The starting design is a nanobody (VHH) directed at a putative pterin-4-alpha-carbinolamine dehydratase. All structures and effects on binding described here are computed, and none has been measured.

Target sequence: MSELASKKCVPCQVGVLPLKGSALKELQKHLRGWDVIEEHHLYKTFKFPDFKTALTFTNKVGEIAEEQGHHPQICLTWGKVEIKVYTHKIQGLTESDFILAAKIDAIG

Starting nanobody sequence: QVQLQESGGGLVQAGGSLRLSCVASGRTDGIKFMVWFRQAPGKERKFVAAIIDGSASSAESVKGRFTISRDNAKNTVHLQMNSLKPEDTAVYYCHSTDLAENEDYWGKGTQVTVSS

Modelled complex:
């Protein structure tokens, strides 16, 4: 289990700059199967055997997002959930995005 | 590798009860999202109930009659089936998803037959 999954997401402060370069790569080492896209967002696809199972997973992700105050974009289709995480205020990535992704990996 | 093994199926009269078990073995540290499916003769495999982080959900057709639970110490999931009906007759399959590795595993199934 990643040490990131034990941390708490924090609100983005005024003046915070997006993470770039090696900082992204270091944080990404704590995740499994997440892509960093254009230094802007994290992306991962989760596959399930049917719609109800995918929905059950989606609801759990939603609960974690509410607890953390940090909300991903979730696209649910039959047997598939696509998750996109970034910090809207800065249109980029912060540590909280990686914390949320790590918590999603740790579901179950 | 992860292996899933179901047990507890059998023949039961309508109104009766059965308790199914699914034991996970092998590399089980990522096996936390557990689901029961069932497949009636000539029909598609359908969702029955799921448990994730202690939260349970079930299909409308079994709500109030079937209860899913998990024994984390034994890597075992149970499906308590009460008030069984002939339409519950099916092969019941245990399924798990390793979300970190995006891998899924299926058991071989256990037959449940409910006679009227």
């Amino acid at each position: 289990m990643s040490e990131l999954a034990s941390k708490k997401c924090v609100p983005c402060q005024v003046g915070v700059l997006p993470l770039k370069g090696s900082a992204l790569k270091e944080l990404q080492k704590h995740l499994r199967g997440w892509d960093v896209i254009e230094e802007h967002h994290l992306y991962k696809t989760f596959k399930f055997p049917d719609f109800k199972t995918a929905l059950t997973f989606t609801n759990k992700v939603g609960e974690i997002a509410e607890e953390q105050g940090h909300h991903p974009q979730i696209c649910l289709t039959w047997g598939k959930v696509e998750i996109k995480v970034y910090t809207h205020k800065i249109q980029g990535l912060t540590e909280s995005d990686f914390i949320l992704a790590a918590k999603i990996d740790a579901i179950g | 590798q992860v292996q899933l093994q179901e047990s507890g199926g059998g023949l039961v009269q309508a109104g009766g009860s059965l308790r199914l078990s699914c034991v996970a073995s092998g590399r089980t540290d990522g096996i936390k999202f557990m689901v029961w499916f069932r497949q009636a003769p000539g029909k598609e495999r359908k969702f029955v109930a799921a448990i994730i982080d202690g939260s349970a959900s079930s299909a409308e057709s079994v709500k109030g009659r079937f209860t899913i639970s998990r024994d984390n110490a034994k890597n075992t999931v149970h499906l308590q089936m009460n008030s069984l009906k002939p339409e519950d007759t099916a092969v019941y399959y245990c399924h798990s998803t390793d979300l970190a590795e995006n891998e899924d595993y299926w058991g071989k199934g256990t037959q449940v037959t409910v006679s009227s």

Numbering is sequential along each chain, with no antibody scheme applied. In CDR3, Leu99 rests against target Phe46, Phe48, Phe57 and Ile107, while Asn102 hydrogen-bonds to the target backbone at Thr45 and Lys47. Phe33 of CDR1 meets target Phe48, Thr53, Thr56 and Phe57. Ile52 and Asp53 of CDR2 lie by target Lys60 and the chain's C-terminal end, and framework residues cover target Pro49, Asp50 and Lys52. Each variant is compared with its parent, the best design up to that point.

## Variant 1: I52P and E101P

With I52P and E101P, predicted binding deteriorates sharply. In the parent, Ile52 contacts target Lys60 and Ile107, and Glu101 grazes target Arg32. The variant cannot be placed reliably. Proline restricts the backbone and may distort either loop.

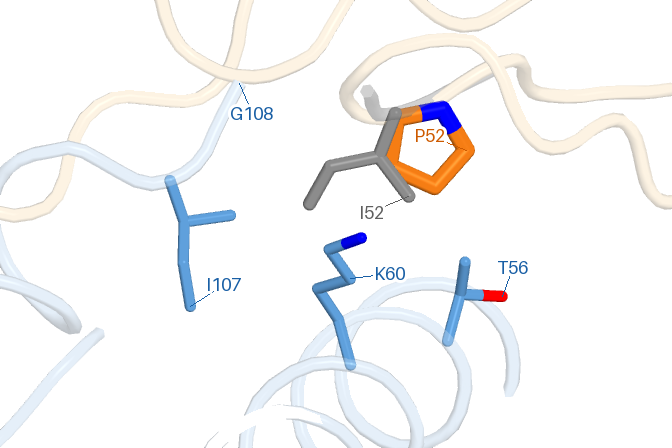
I52P overlaid on the parent's pose, with the old side chain gray, the new one orange, and target Thr56, Lys60 and Ile107 blue. Here and below, any dashes link polar atoms that lie close in one sampled model; the description keeps to bonds found in a majority of the models.

## Variant 2: V35A and L99I

Computed affinity following V35A and L99I turns out lower. Val35 of CDR1 only brushes target Thr53, whereas binder Leu99 occupies the hydrophobic patch. No dependable pose emerges, but isoleucine's branching may fit that patch poorly, or alanine may loosen the nanobody's own packing.

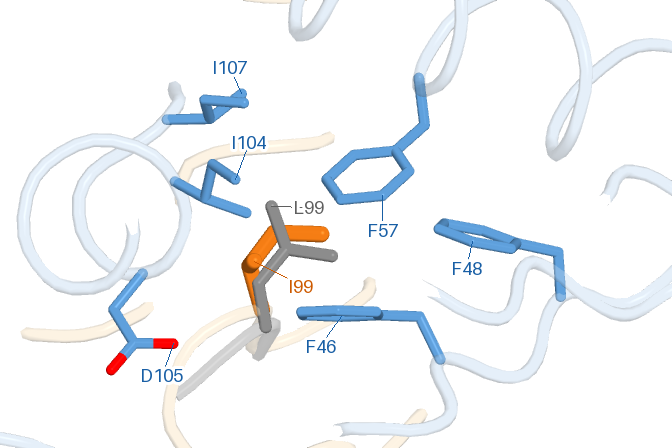
L99I among target Phe46, Phe48, Phe57 and Ile107.

## Variant 3: F33Q and H95F

The modelled affinity conferred by F33Q and H95F trails the parent's by a wide margin. Glutamine removes the ring lying against target Phe48 and Phe57, and phenylalanine replaces the CDR3 histidine touching target Pro49. Lost nonpolar packing is a plausible cause, although the new pose is uncertain.

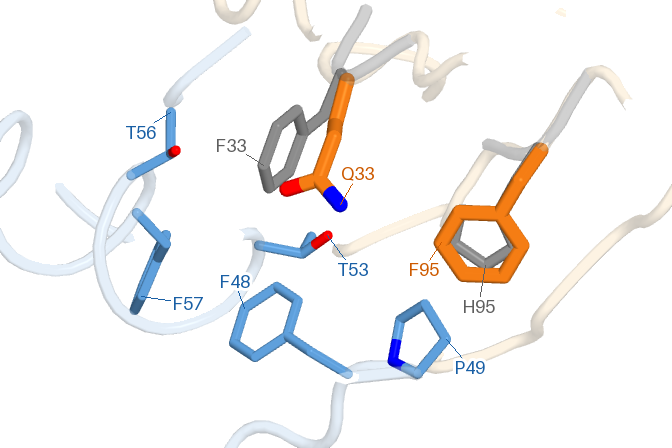
F33Q and H95F overlaid on the parent's pose, near target Phe48, Pro49 and Phe57.

## Variant 4: S55G and E101T

With S55G and E101T, the nanobody is predicted to bind far worse. Ser55 of CDR2 and Glu101 of CDR3 only skim target Glu63 and Arg32, respectively, and the variant has no reliable pose. These marginal contacts do not explain the loss.

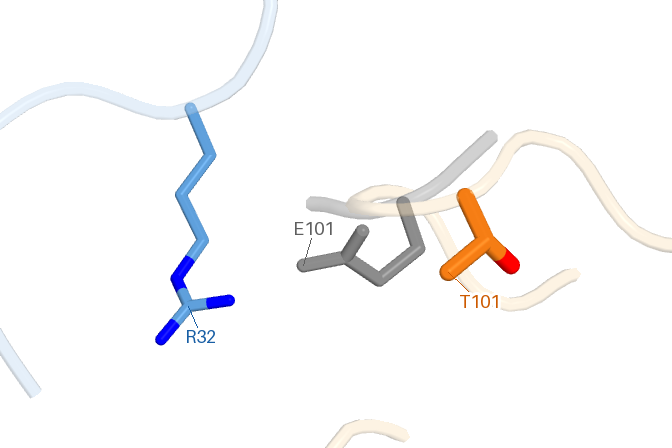
E101T beside target Arg32.

## Variant 5: S58Y and D104Q

Judged against the parent, the S58Y and D104Q variant has a much firmer predicted hold. Asp104 of CDR3 has no stable partner, but glutamine hydrogen-bonds to the backbone of target Lys47 and lies against target Phe48, which binder Thr97 now also contacts. Tyr58 of CDR2, like the serine, hardly reaches target Lys52. The amide, a hydrogen-bond donor unlike aspartate, may explain the gain, but its effect is not isolated. Both substitutions are carried forward.

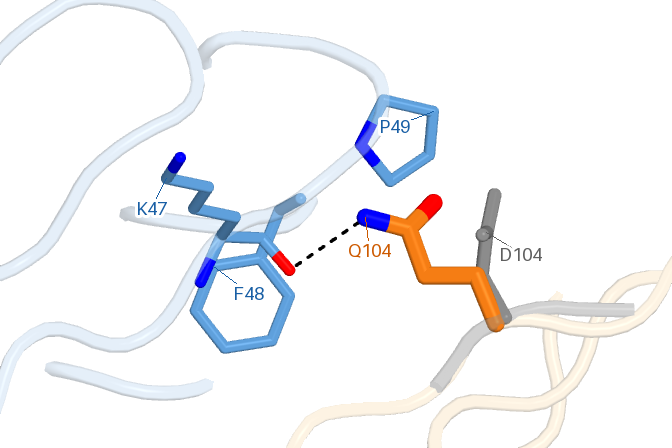
D104Q beside target Lys47, Phe48 and Pro49.

## Variant 6: H95L and A100Y

Modelled binding deteriorates greatly with H95L and A100Y. Leucine preserves the contact with target Pro49. Tyr100 of CDR3 keeps target Arg32 and reaches Asp105, but loses alanine's backbone hydrogen bond to target Lys44, suggesting that the ring displaces the loop.

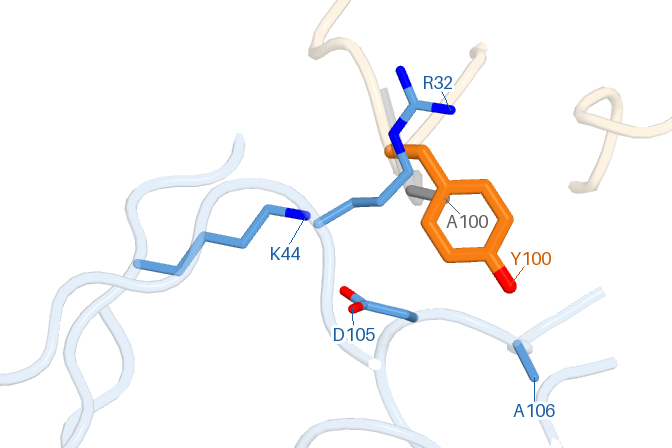
A100Y near target Arg32, Lys44 and Asp105.

## Variant 7: K32N and A100R

Predicted affinity following K32N and A100R is higher. Lys32 of CDR1 leans on target Ile107 and Gly108, whereas asparagine hydrogen-bonds to the target backbone at Asp105 and Ile107. Binder Arg100 keeps the backbone bond to target Lys44 and adds contact with Asp105. These gains apparently outweigh the like charge of nearby target Arg32 and reduced packing by binder Phe33. Both substitutions are retained.

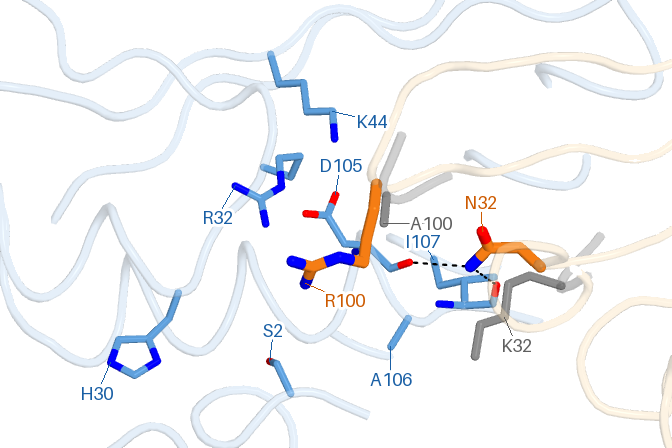
A100R and K32N with target Arg32, Lys44, Asp105 and Ile107.

## Variant 8: N102G and Q104L

The affinity computed for N102G and Q104L trails that of the parent. Both CDR3 amides bond to the backbone of the target strand around Lys47. Glycine makes no lasting contact and leucine only grazes that lysine, consistent with a strand that needs polar partners.

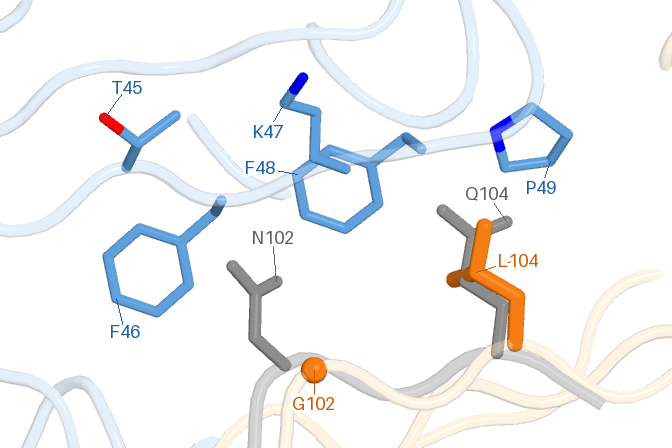
Q104L and N102G along target Thr45 to Pro49.

## Variant 9: I52L

With I52L alone, the nanobody is expected to bind worse. Leucine keeps target Lys60 and trades Thr56 for Phe57 and Ile107. Meanwhile, binder Asn32 and Arg70 lose their bonds to the backbone of target Asp105 and Gly108, respectively. The altered shape may unsettle this polar network.

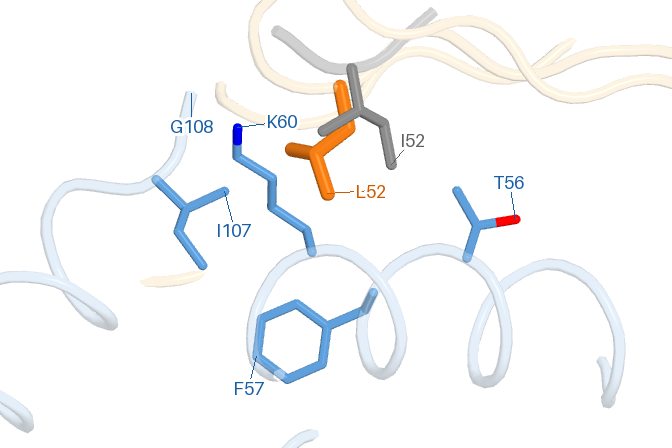
I52L among target Thr56, Phe57, Lys60 and Ile107.

## Variant 10: I52F and L99R

The predicted hold of the I52F and L99R variant is far looser than the parent's. No trustworthy pose is obtained. Arginine would bring charge into the hydrophobic site of binder Leu99, and phenylalanine may crowd target Thr56 and Lys60.

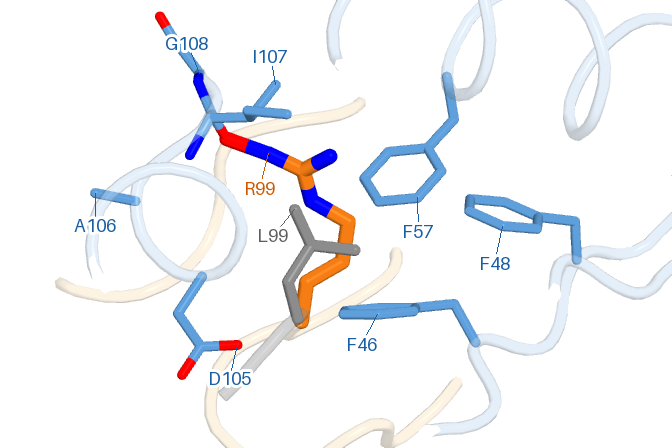
L99R near target Phe46, Phe48, Phe57 and Asp105.

## Variant 11: L99E and R100K

With L99E and R100K, computed binding deteriorates steeply. Lysine conserves the charge beside target Arg32, while glutamate puts a carboxylate where leucine meets the target's aromatic rings. The pose is uncertain, but this and the preceding variant suggest that the patch tolerates neither charge.

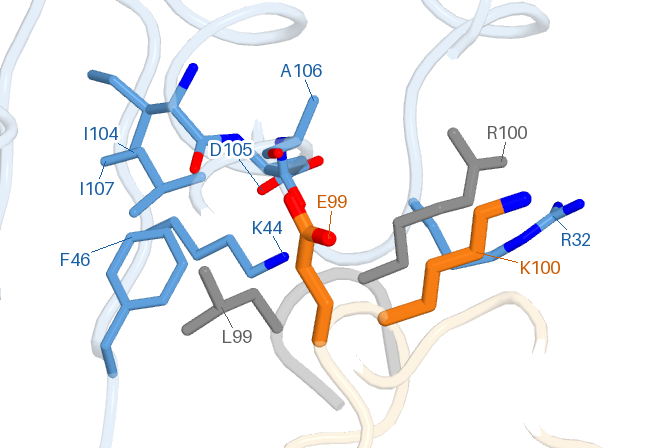
L99E and R100K overlaid on the parent's pose, near target Arg32, Lys44, Phe46 and Ile107.

## Variant 12: Y58L and L99F

Modelled affinity after Y58L and L99F turns out lower. Binder position 58 remains peripheral. Phenylalanine reaches the same hydrophobic residues as Leu99 but not target Asp105, and the hydrogen bonds from binder Asn32 to target Asp105 and from binder Arg100 to target Lys44 disappear. The ring may be too large to seat without disturbing its neighbors.

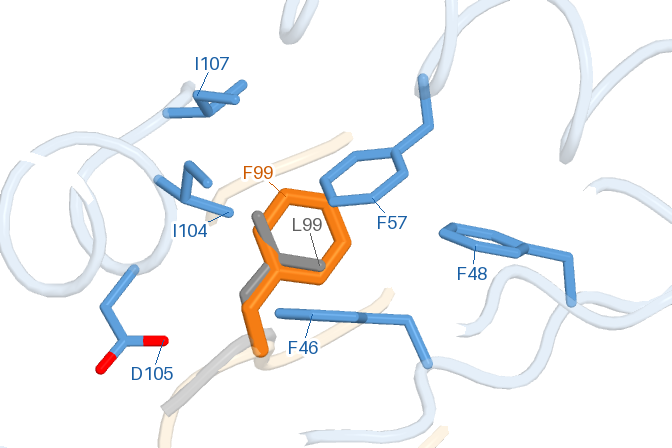
L99F among target Phe46, Phe48, Phe57 and Ile107.

## Variant 13: D53G

The predicted affinity conferred by D53G exceeds that of the parent. Asp53 of CDR2 lies against target Lys60 and Gly108. Glycine keeps the main-chain hydrogen bond with target Gly108 and forms one from its own backbone to Lys60, although binder Arg70 loses its bond to the target. Removing the side chain may let the loop settle more comfortably. D53G is carried forward.

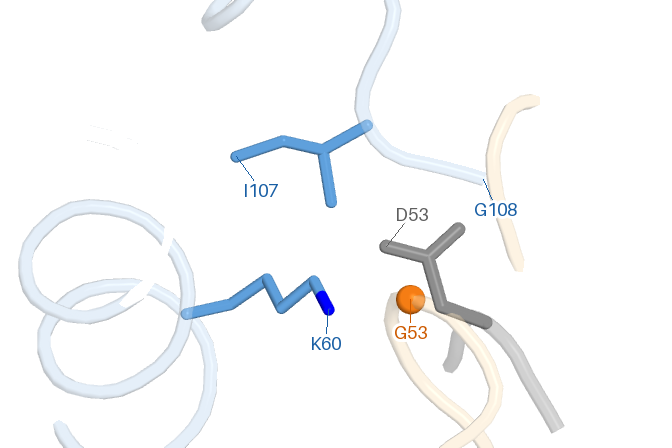
D53G beside target Lys60, Ile107 and Gly108.

## Variant 14: R100I and N102I

With R100I and N102I, the nanobody ends up with far worse predicted binding. Binder Ile100 still touches target Arg32, but both positions lose their hydrogen bonds to the target strand spanning Lys44 to Lys47, and the pose shifts. Branched nonpolar residues seem unable to keep CDR3 aligned here.

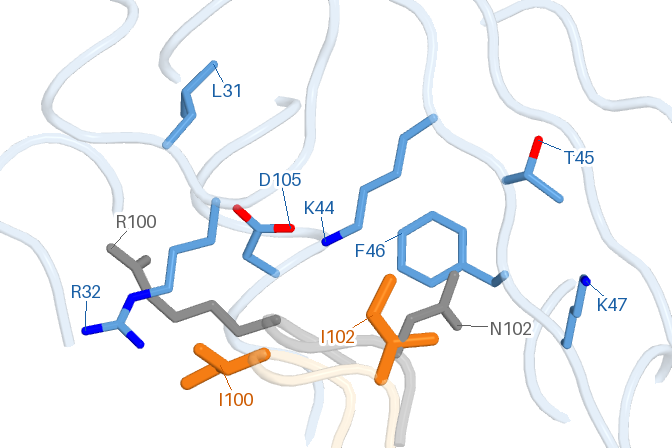
R100I and N102I with target Arg32 and Lys44 to Lys47.

## Variant 15: S55N and N102Q

The modelled hold of the S55N and N102Q variant is about as firm as the parent's. Binder Asn55 gains a hydrogen bond to target Glu63, while the longer Gln102 gives up the strand's backbone to rest on target Lys44. Gain and loss may cancel, and neither substitution is retained.

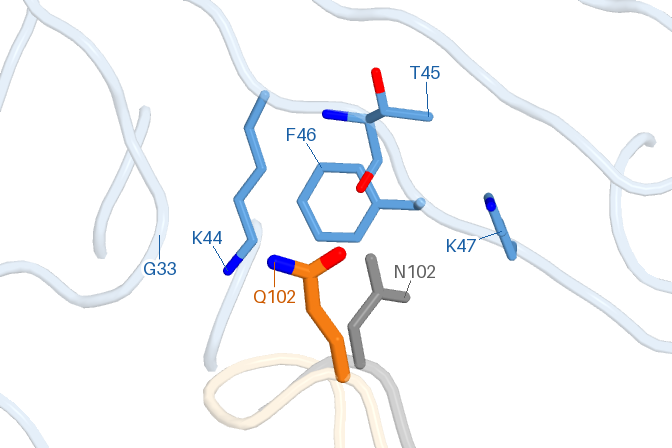
N102Q beside target Lys44, Thr45 and Lys47.

## Variant 16: I52L and G53N

Predicted binding deteriorates severely with I52L and G53N. Leucine exchanges target Thr56 for Lys60 and Ile107. Asparagine bonds to target Gly108, but the hydrogen bonds made by glycine's backbone are lost. Because I52L alone is unfavorable in an earlier parent, both substitutions may contribute.

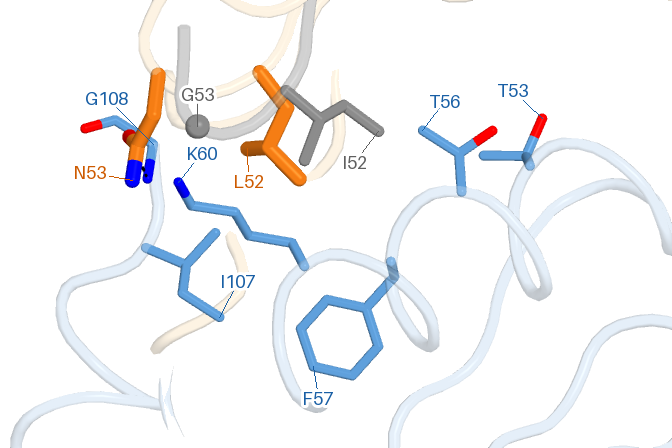
I52L and G53N near target Thr56, Lys60, Ile107 and Gly108.

## Variant 17: N32D and E101T

Computed affinity following N32D and E101T is lower. Aspartate loses asparagine's bonds to the target backbone at Asp105 and Ile107, probably because it cannot donate to carbonyls. Threonine removes the salt bridge that binder Glu101 makes with target Arg32 in this parent. Either loss could be responsible.

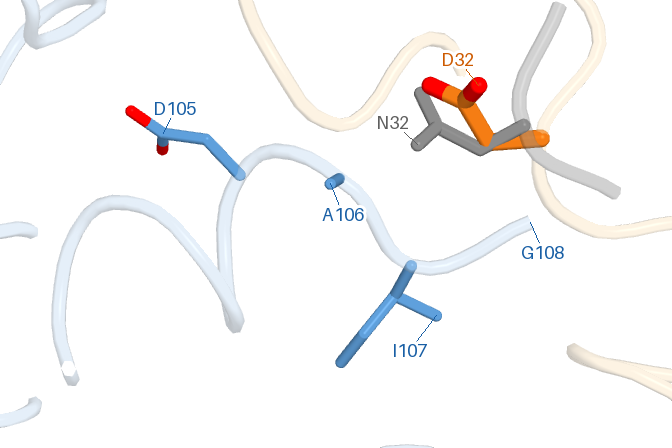
N32D beside target Asp105 to Gly108.

## Variant 18: T97S

The affinity predicted for T97S falls short of the parent's. Both side chains at this CDR3 position only brush target Phe48, so direct contacts explain little. Binder Leu99 loses touch with target Asp105, hinting that threonine's methyl group helps shape the loop.

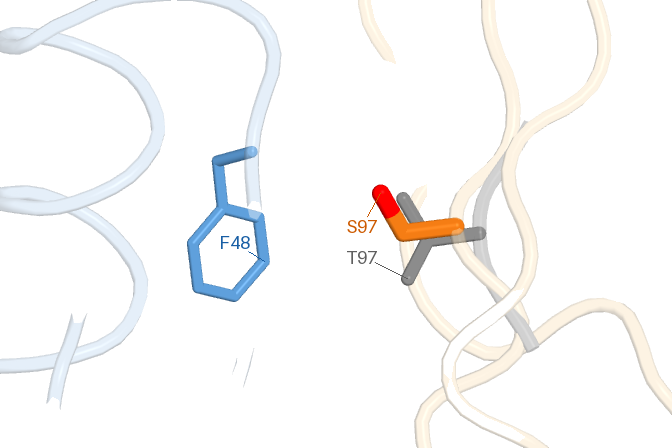
T97S beside target Phe48.

## Variant 19: G53D and N102G

With G53D and N102G, the nanobody is expected to bind much worse. Aspartate forms a salt bridge with target Lys60 but forfeits glycine's backbone bonds, undoing a favorable substitution. Binder Gly102 abandons target Thr45 and Lys47, which probably compounds the loss.

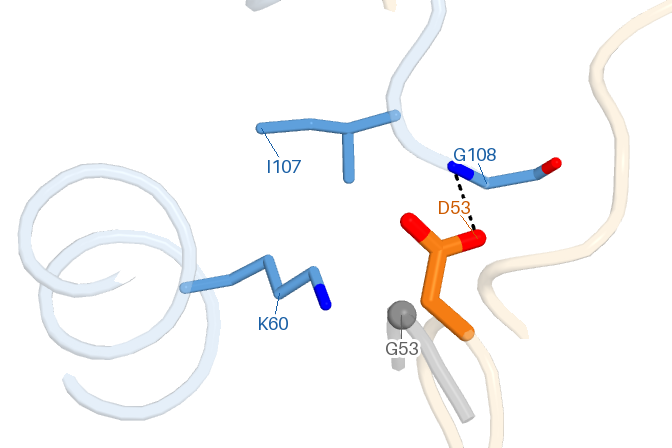
G53D beside target Lys60, Ile107 and Gly108.

## Final design and target preferences

The best design is variant 13, which carries K32N, D53G, S58Y, A100R and D104Q. Its interface is modelled with confidence, and its predicted binding is far better than that of the starting design.

Final sequence: QVQLQESGGGLVQAGGSLRLSCVASGRTDGINFMVWFRQAPGKERKFVAAIIGGSASYAESVKGRFTISRDNAKNTVHLQMNSLKPEDTAVYYCHSTDLRENEQYWGKGTQVTVSS

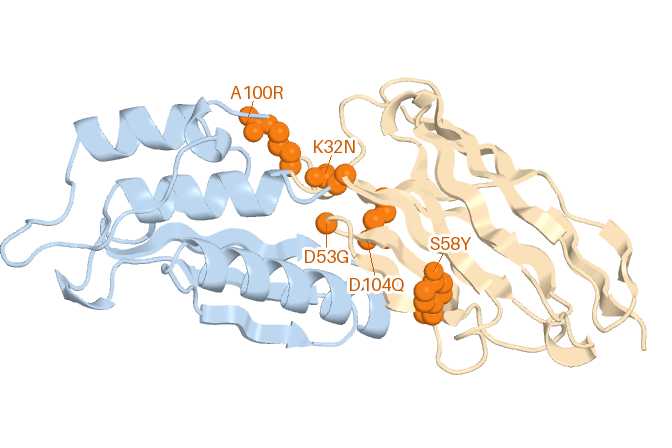
The final complex, with the target pale blue, the binder pale orange and side chains that differ from the start as orange spheres.

The predictions favor a hydrophobic center surrounded by hydrogen bonds to the target's backbone. Leucine at binder position 99 suits the patch formed by target Phe46, Phe48, Phe57 and Ile107, with binder Phe33, Phe37, Phe47, His95 and Trp106 covering the adjoining surface. Around it they favor amides: binder Asn102 and Gln104 along the target strand, and Asn32 at the target's C-terminal end. They also favor binder Ile52, Gly53 and Thr97, each supported by a single substitution, and accommodate Arg100 and Glu101 beside target Arg32.

The predictions disfavor leucine at binder position 52 and serine at 97. With less certainty, because the evidence comes from paired substitutions, they also disfavor charge or altered shape at 99, tyrosine or isoleucine at 100, proline at 52 or 101, and replacing the amides with side chains that cannot donate a hydrogen bond.